# Point mutations in a minibinder against a bacterial DUF5678 domain-containing protein

Target sequence: MNKQELFEKNLVLTTEFSRYVLEHPEVAKRIPKDAVVVILPEYDQELAEENLKIAKARREKDQPLVLVKVEKLAPVRKSRLVRPKVEIASV

Starting minibinder sequence: SSRYWRILGFDKEEVLNALFRRLRERGYTDIKSIKDAEELLKEAMKEYSNEVPREIIDFFRRRGFSKEDAEVFFPFAFLLPQ

Computed backbone of the complex, before any changes:
């Protein structure tokens, strides 16, 4: 996995985790101050292994390490249109 | 106080490059350099005082970002390494 692919995949995971925490403040309370959070997608072993390597290399002494194991990503959100009426206009 | 975690760190340059590109793609052309993008994030984190990520979203909204864009950009505040 090249650096660009690694970054792009992790940006998606980070964004989704940040949104999750925004919606679930009880999760934010469980994360220690100054923790390094590493996201481990169970569906992508290569990505999970790389993320763990980076976290171990960058973790500072005594910094807590928090693992976020992700079984899967939900599909992108559905259309927000509710029962739209679709009509072909007469010329 | 409840300080936010640091999500698995990328190089500072990678984070700021990604932020800058997305800012320009979405029409925020008053951000003219990577340095300006960095200052935006630093200002966002200065506004954070109350334990909840919504304070950072509110900062972006006050700076003229749409709600959708504020939600796109707020996670970058937690990616910037020291």

All structures and binding effects described here are computed, and only experiments could confirm them.

## F10R

Binder Phe10, in a loop, lies against target Phe7 and Asn10, and its backbone hydrogen-bonds to target Arg58. With arginine here, computed binding goes down, and the complex cannot be modelled reliably. A charged side chain is probably a poor substitute for the ring beside target Phe7. The starting sequence remains the working design.

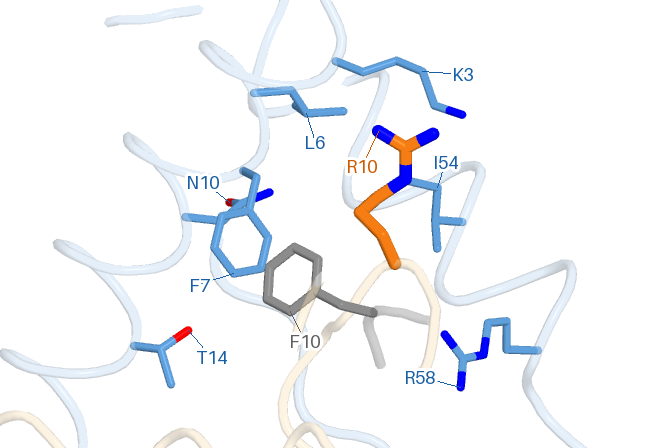
F10R near target Phe7, Asn10 and Arg58, with the old side chain gray, the new one orange and target residues blue. These views use one predicted model apiece and draw its polar contacts as dashes; the text counts only contacts that most of the models share.

## L8K

Binder Leu8 pairs its backbone with target Val37 and touches target Ile54 and Ala55. Lysine is predicted to be tolerated, without a gain, and is not kept. It rests against target Val36 and Arg58 instead, suggesting that this loop position accepts different arrangements.

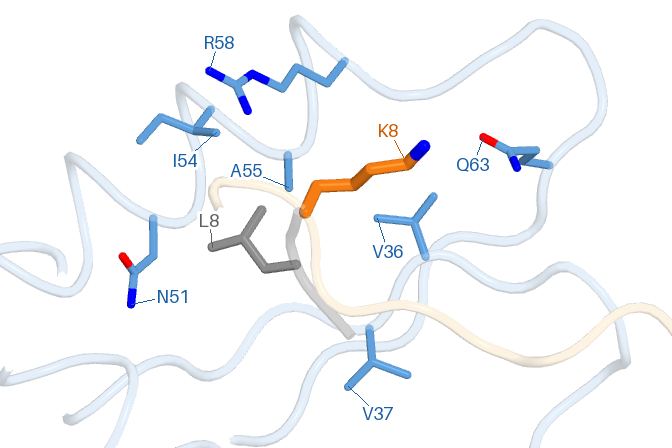
L8K among target Val36, Val37, Ile54, Ala55 and Arg58.

## G9L

Gly9, next along the binder loop, offers only a backbone hydrogen bond to target Arg58. Computed binding goes up sharply with leucine, and this variant becomes the working design. Leu9 reaches target Asn10, Asn51 and Ile54, while binder Phe10 gains target Leu11 and Thr14 and the backbone of binder Leu8 bonds to Arg58. The leucine probably fills space that glycine left empty.

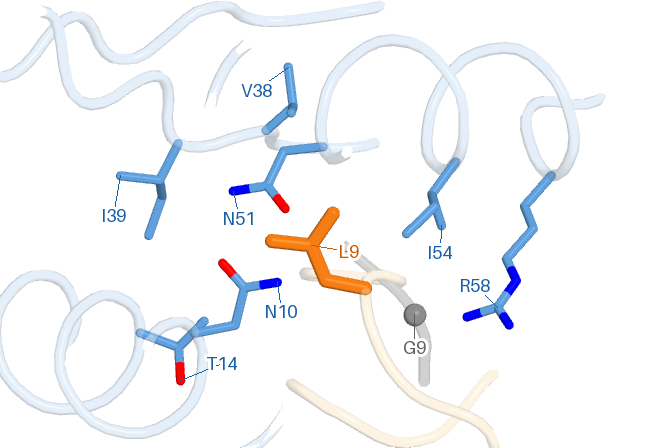
G9L with target Asn10, Asn51, Ile54 and Arg58.

## D11E

In the working design, binder loop residue Asp11 forms salt bridges with target Lys3 and Arg58. Lengthening it to glutamate is predicted to be damaging, so aspartate stays. Glu11 bridges only to Arg58, and binder Leu8 loses contact with that arginine. The shorter acid may be better placed to serve both positive charges.

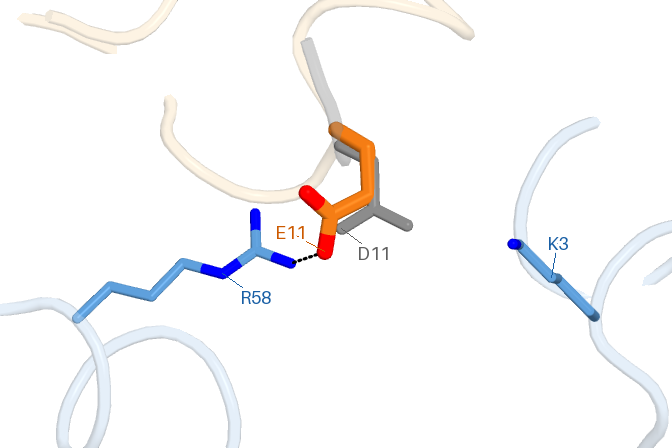
D11E with target Lys3 and Arg58.

## P53M

Pro53, in the binder's third helix, touches target Val21 and Leu22. On mutation to methionine, computed binding goes down steeply, and the variant is dropped. No dependable binding arrangement emerges to explain the loss, though the longer side chain may lack room in this design.

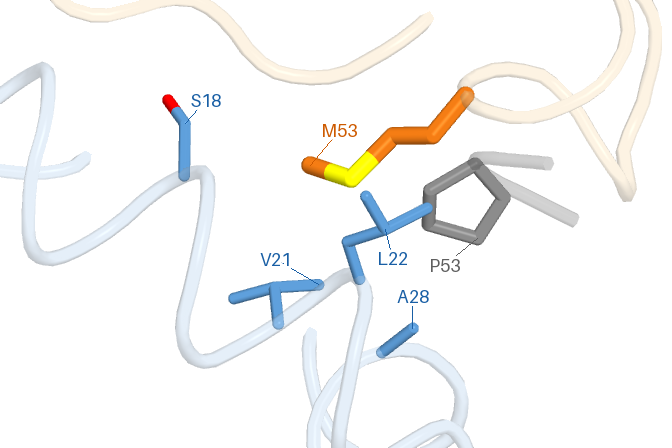
P53M near target Ser18, Val21 and Leu22.

## L9W

Binder Leu9 sits against target Asn10, Asn51 and Ile54. Tryptophan is predicted to be severely damaging, and leucine is retained. Trp9 exchanges Asn51 for target Val38 and Ile39, and binder Asp11 loses its salt bridge to target Arg58. The site appears to suit a medium-sized side chain, with the bulky ring disturbing the neighboring loop.

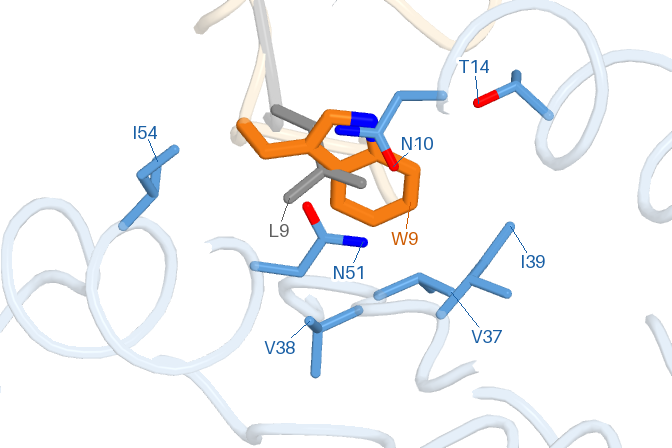
L9W among target Asn10, Val38, Ile39, Asn51 and Ile54.

## F78M

Phe78, in the binder's fourth helix, only grazes target Ser18. Methionine brings a large drop in computed binding and is rejected. It grazes Ser18 too, but binder Arg3, Pro53 and Arg54 lose target Asp34, Val21 and Leu22, respectively. The direct contact explains little; the ring may instead support the binder's own fold.

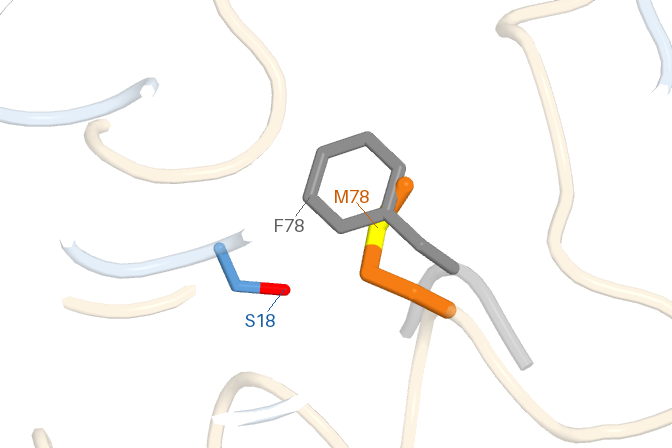
F78M beside target Ser18.

## E14I

Glu14, in the binder's first helix, contacts target Lys3 and Phe7. Computed binding goes down with isoleucine, leaving the working design unchanged. Ile14 touches only Phe7, and binder Asp11 loses its salt bridge to Lys3. An acid here plausibly helps hold that lysine at the interface.

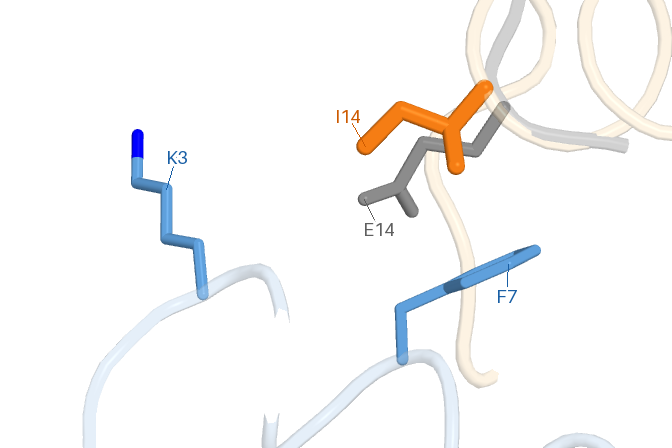
E14I with target Lys3 and Phe7.

## D11W

This mutation replaces binder Asp11, the partner of target Lys3 and Arg58, with tryptophan. It is predicted to be highly damaging and is discarded. The binder's placement becomes uncertain, probably because a large neutral ring cannot pair with either charge.

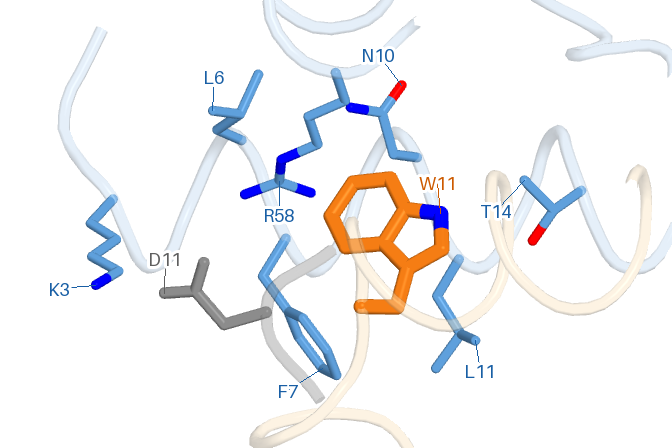
D11W laid onto the earlier design's pose, near target Lys3, Phe7 and Arg58.

## P75A

Pro75, in the binder's fourth helix, rests on target Thr15 and Ser18. Alanine is predicted to be advantageous and joins G9L in the working design. Ala75 touches target Thr14 and Thr15, and binder Ser2 gains hydrogen bonds to target Asp34, although binder Arg3, Leu8 and Phe10 give up some contacts. A small, helix-favoring residue may let this helix settle more comfortably against the target.

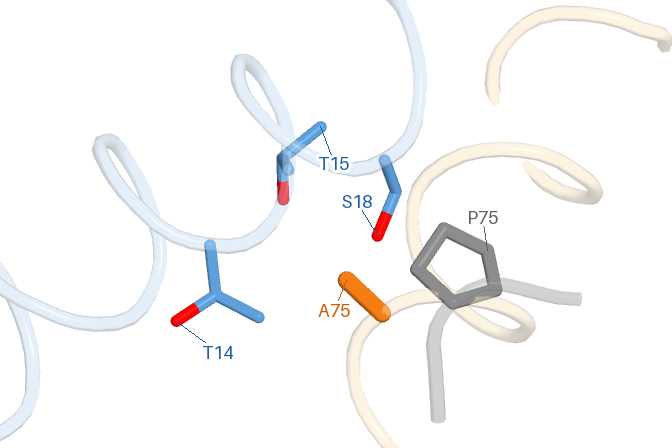
P75A with target Thr14, Thr15 and Ser18.

## Y4F

Binder Tyr4, in the N-terminal loop, makes only marginal contact with target Asp34. Computed binding is essentially unchanged with phenylalanine, which is not adopted. Binder Phe4 and Trp5 form backbone hydrogen bonds to target Lys33, while binder Ser2 loses part of its hold on Asp34. These changes may offset each other, and the hydroxyl seems dispensable.

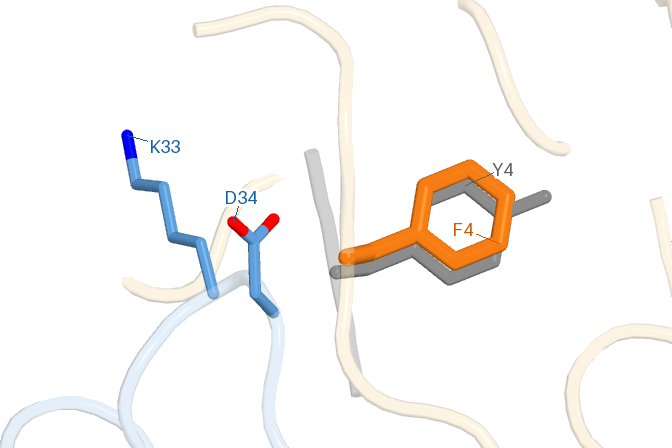
Y4F near target Lys33 and Asp34.

## L79P

Leu79, in the binder's fourth helix, leans on target Thr14. With proline, computed binding goes down markedly, so leucine stays. Pro79 has no persistent target contact, and binder Ser2 releases target Asp34; new salt bridges from binder Arg3 do not compensate. Proline probably sacrifices useful nonpolar contact and may also distort the helix.

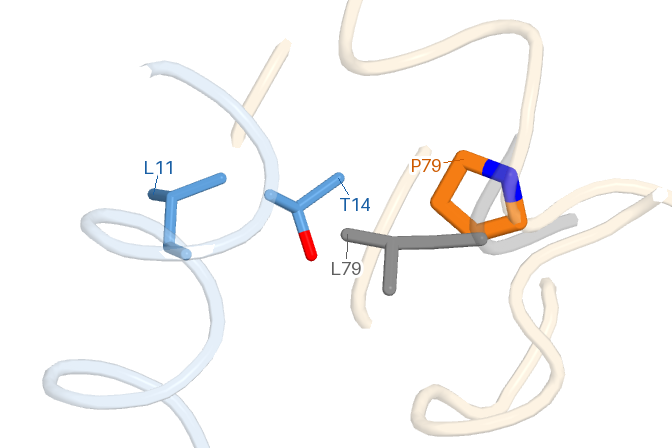
L79P near target Leu11 and Thr14.

## L79N

Here the same binder leucine, against target Thr14, becomes asparagine. The mutation is predicted to be strongly damaging and is set aside. Asn79 touches Thr14 and even hydrogen-bonds to it, but binder Ile7, Phe10 and Glu71 lose target Ile39, Leu6 and Arg19, respectively. Together with proline, this suggests that the position needs leucine's nonpolar bulk, which a hydrogen bond does not replace.

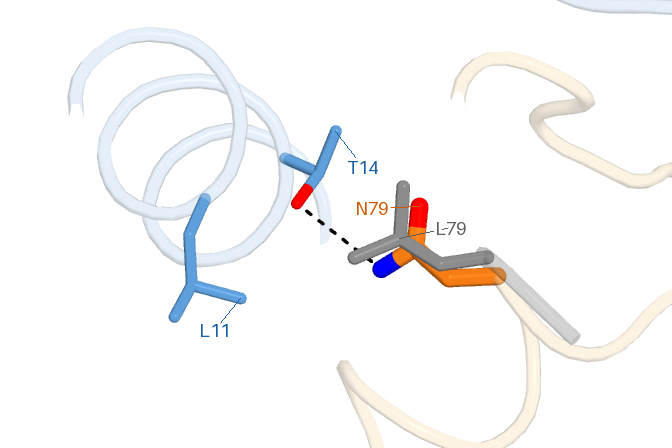
L79N with target Leu11 and Thr14.

## E71R

Glu71, in the binder's fourth helix, lies along target Arg19 and forms a salt bridge with it. Reversing the charge is predicted to be tolerated, and without a gain glutamate stays. Arg71 still touches Arg19 despite their like charges, while binder Trp5 and Phe78 gain target Ser18 and binder Leu79 gains target Leu11. The bridge may contribute little, or these contacts may offset its loss.

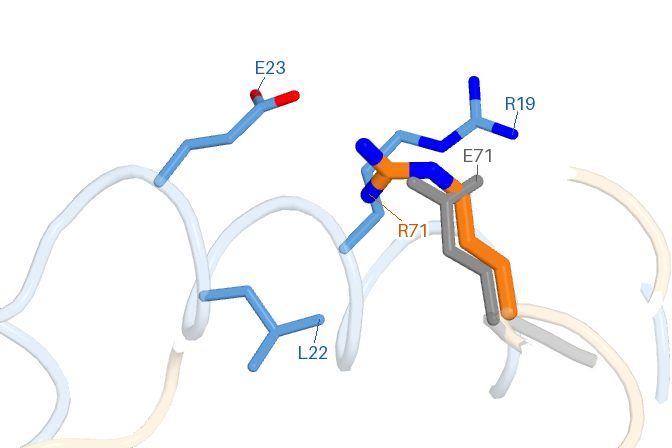
E71R near target Arg19, Leu22 and Glu23.

## P53M with Ala75 present

Binder Pro53 now contacts target Leu22 and Pro25. This time methionine makes computed binding go up, and it enters the working design. Met53 spans target Ser18, Val21 and Leu22. Binder Arg54 regains Leu22, and binder Val72 and Leu79 reach target Leu11, while binder Ser2 loses target Asp34.

Only P75A distinguishes this variant from the earlier P53M. Since Pro75 touched Ser18 and Ala75 does not, alanine may have freed the room that methionine needs.

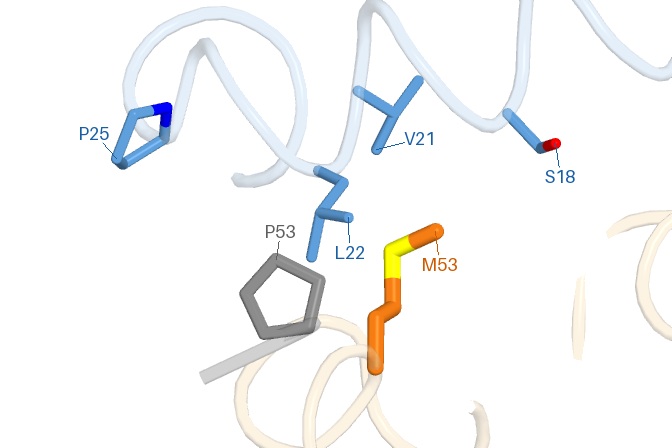
P53M with target Ser18, Val21, Leu22 and Pro25.

## D11E with Met53 and Ala75 present

Binder Asp11 now forms a salt bridge with target Arg58 alone. Computed binding holds level with glutamate, which is not carried forward. Glu11 preserves that bridge, and binder Asn50 gains a hydrogen bond to the backbone of target Ile31. Unlike before, there is no bridge from this position to target Lys3 to lose, which may explain the milder result.

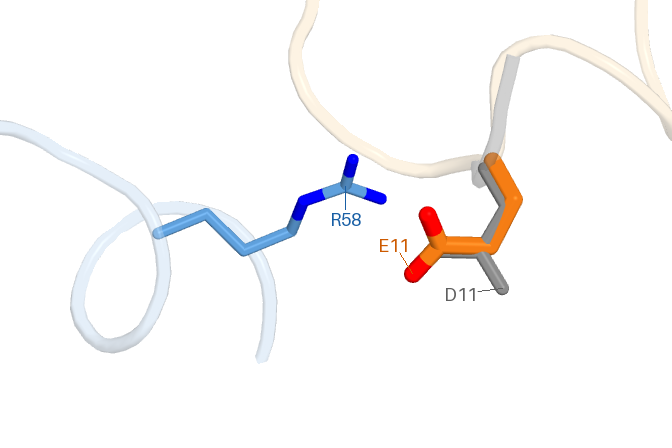
D11E beside target Arg58.

## The resulting design

The best design combines G9L, P75A and P53M. Its computed binding is far above that of the starting sequence, and its interface is modelled with confidence.

Final sequence: SSRYWRILLFDKEEVLNALFRRLRERGYTDIKSIKDAEELLKEAMKEYSNEVMREIIDFFRRRGFSKEDAEVFFAFAFLLPQ

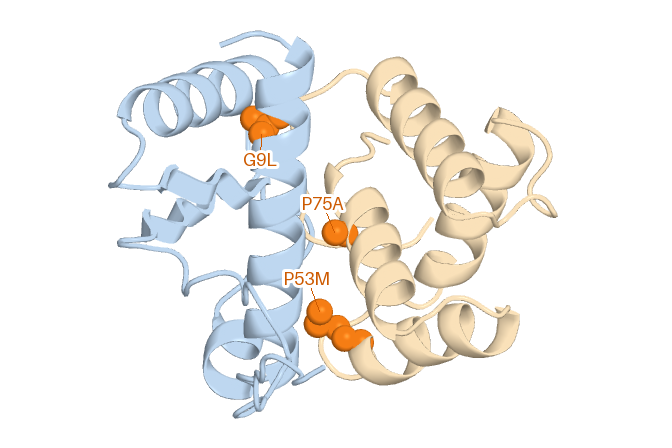
The whole final complex, with the target pale blue, the binder pale orange and the side chains that differ from the start as orange spheres.

## What the target asks of a binder

The predictions favor a binder loop that runs along the target's strand, with the backbone of binder Arg6 bonded to target Ala35 and Val37, and binder Trp5 and Ile7 supplying nonpolar contact. They favor leucine at binder position 9, against target Asn10, Asn51 and Ile54, and phenylalanine at 10, against target Leu6 and Phe7. Acids at binder positions 11 and 14 complement target Arg58 and Lys3, with aspartate the safer choice at 11.

Along the target helix from Leu11 to Leu22, the predictions favor small alanine at binder position 75, leucine at 79, and methionine at 53 provided Ala75 is present. Binder Phe78 is worth keeping despite its slight contact, whereas positions 4, 8 and 71 each accept the substitution tried.

The changes predicted to be damaging, and so best avoided, are tryptophan at binder positions 9 or 11, arginine at 10, isoleucine at 14, methionine at 78, proline or asparagine at 79, and Met53 alongside Pro75.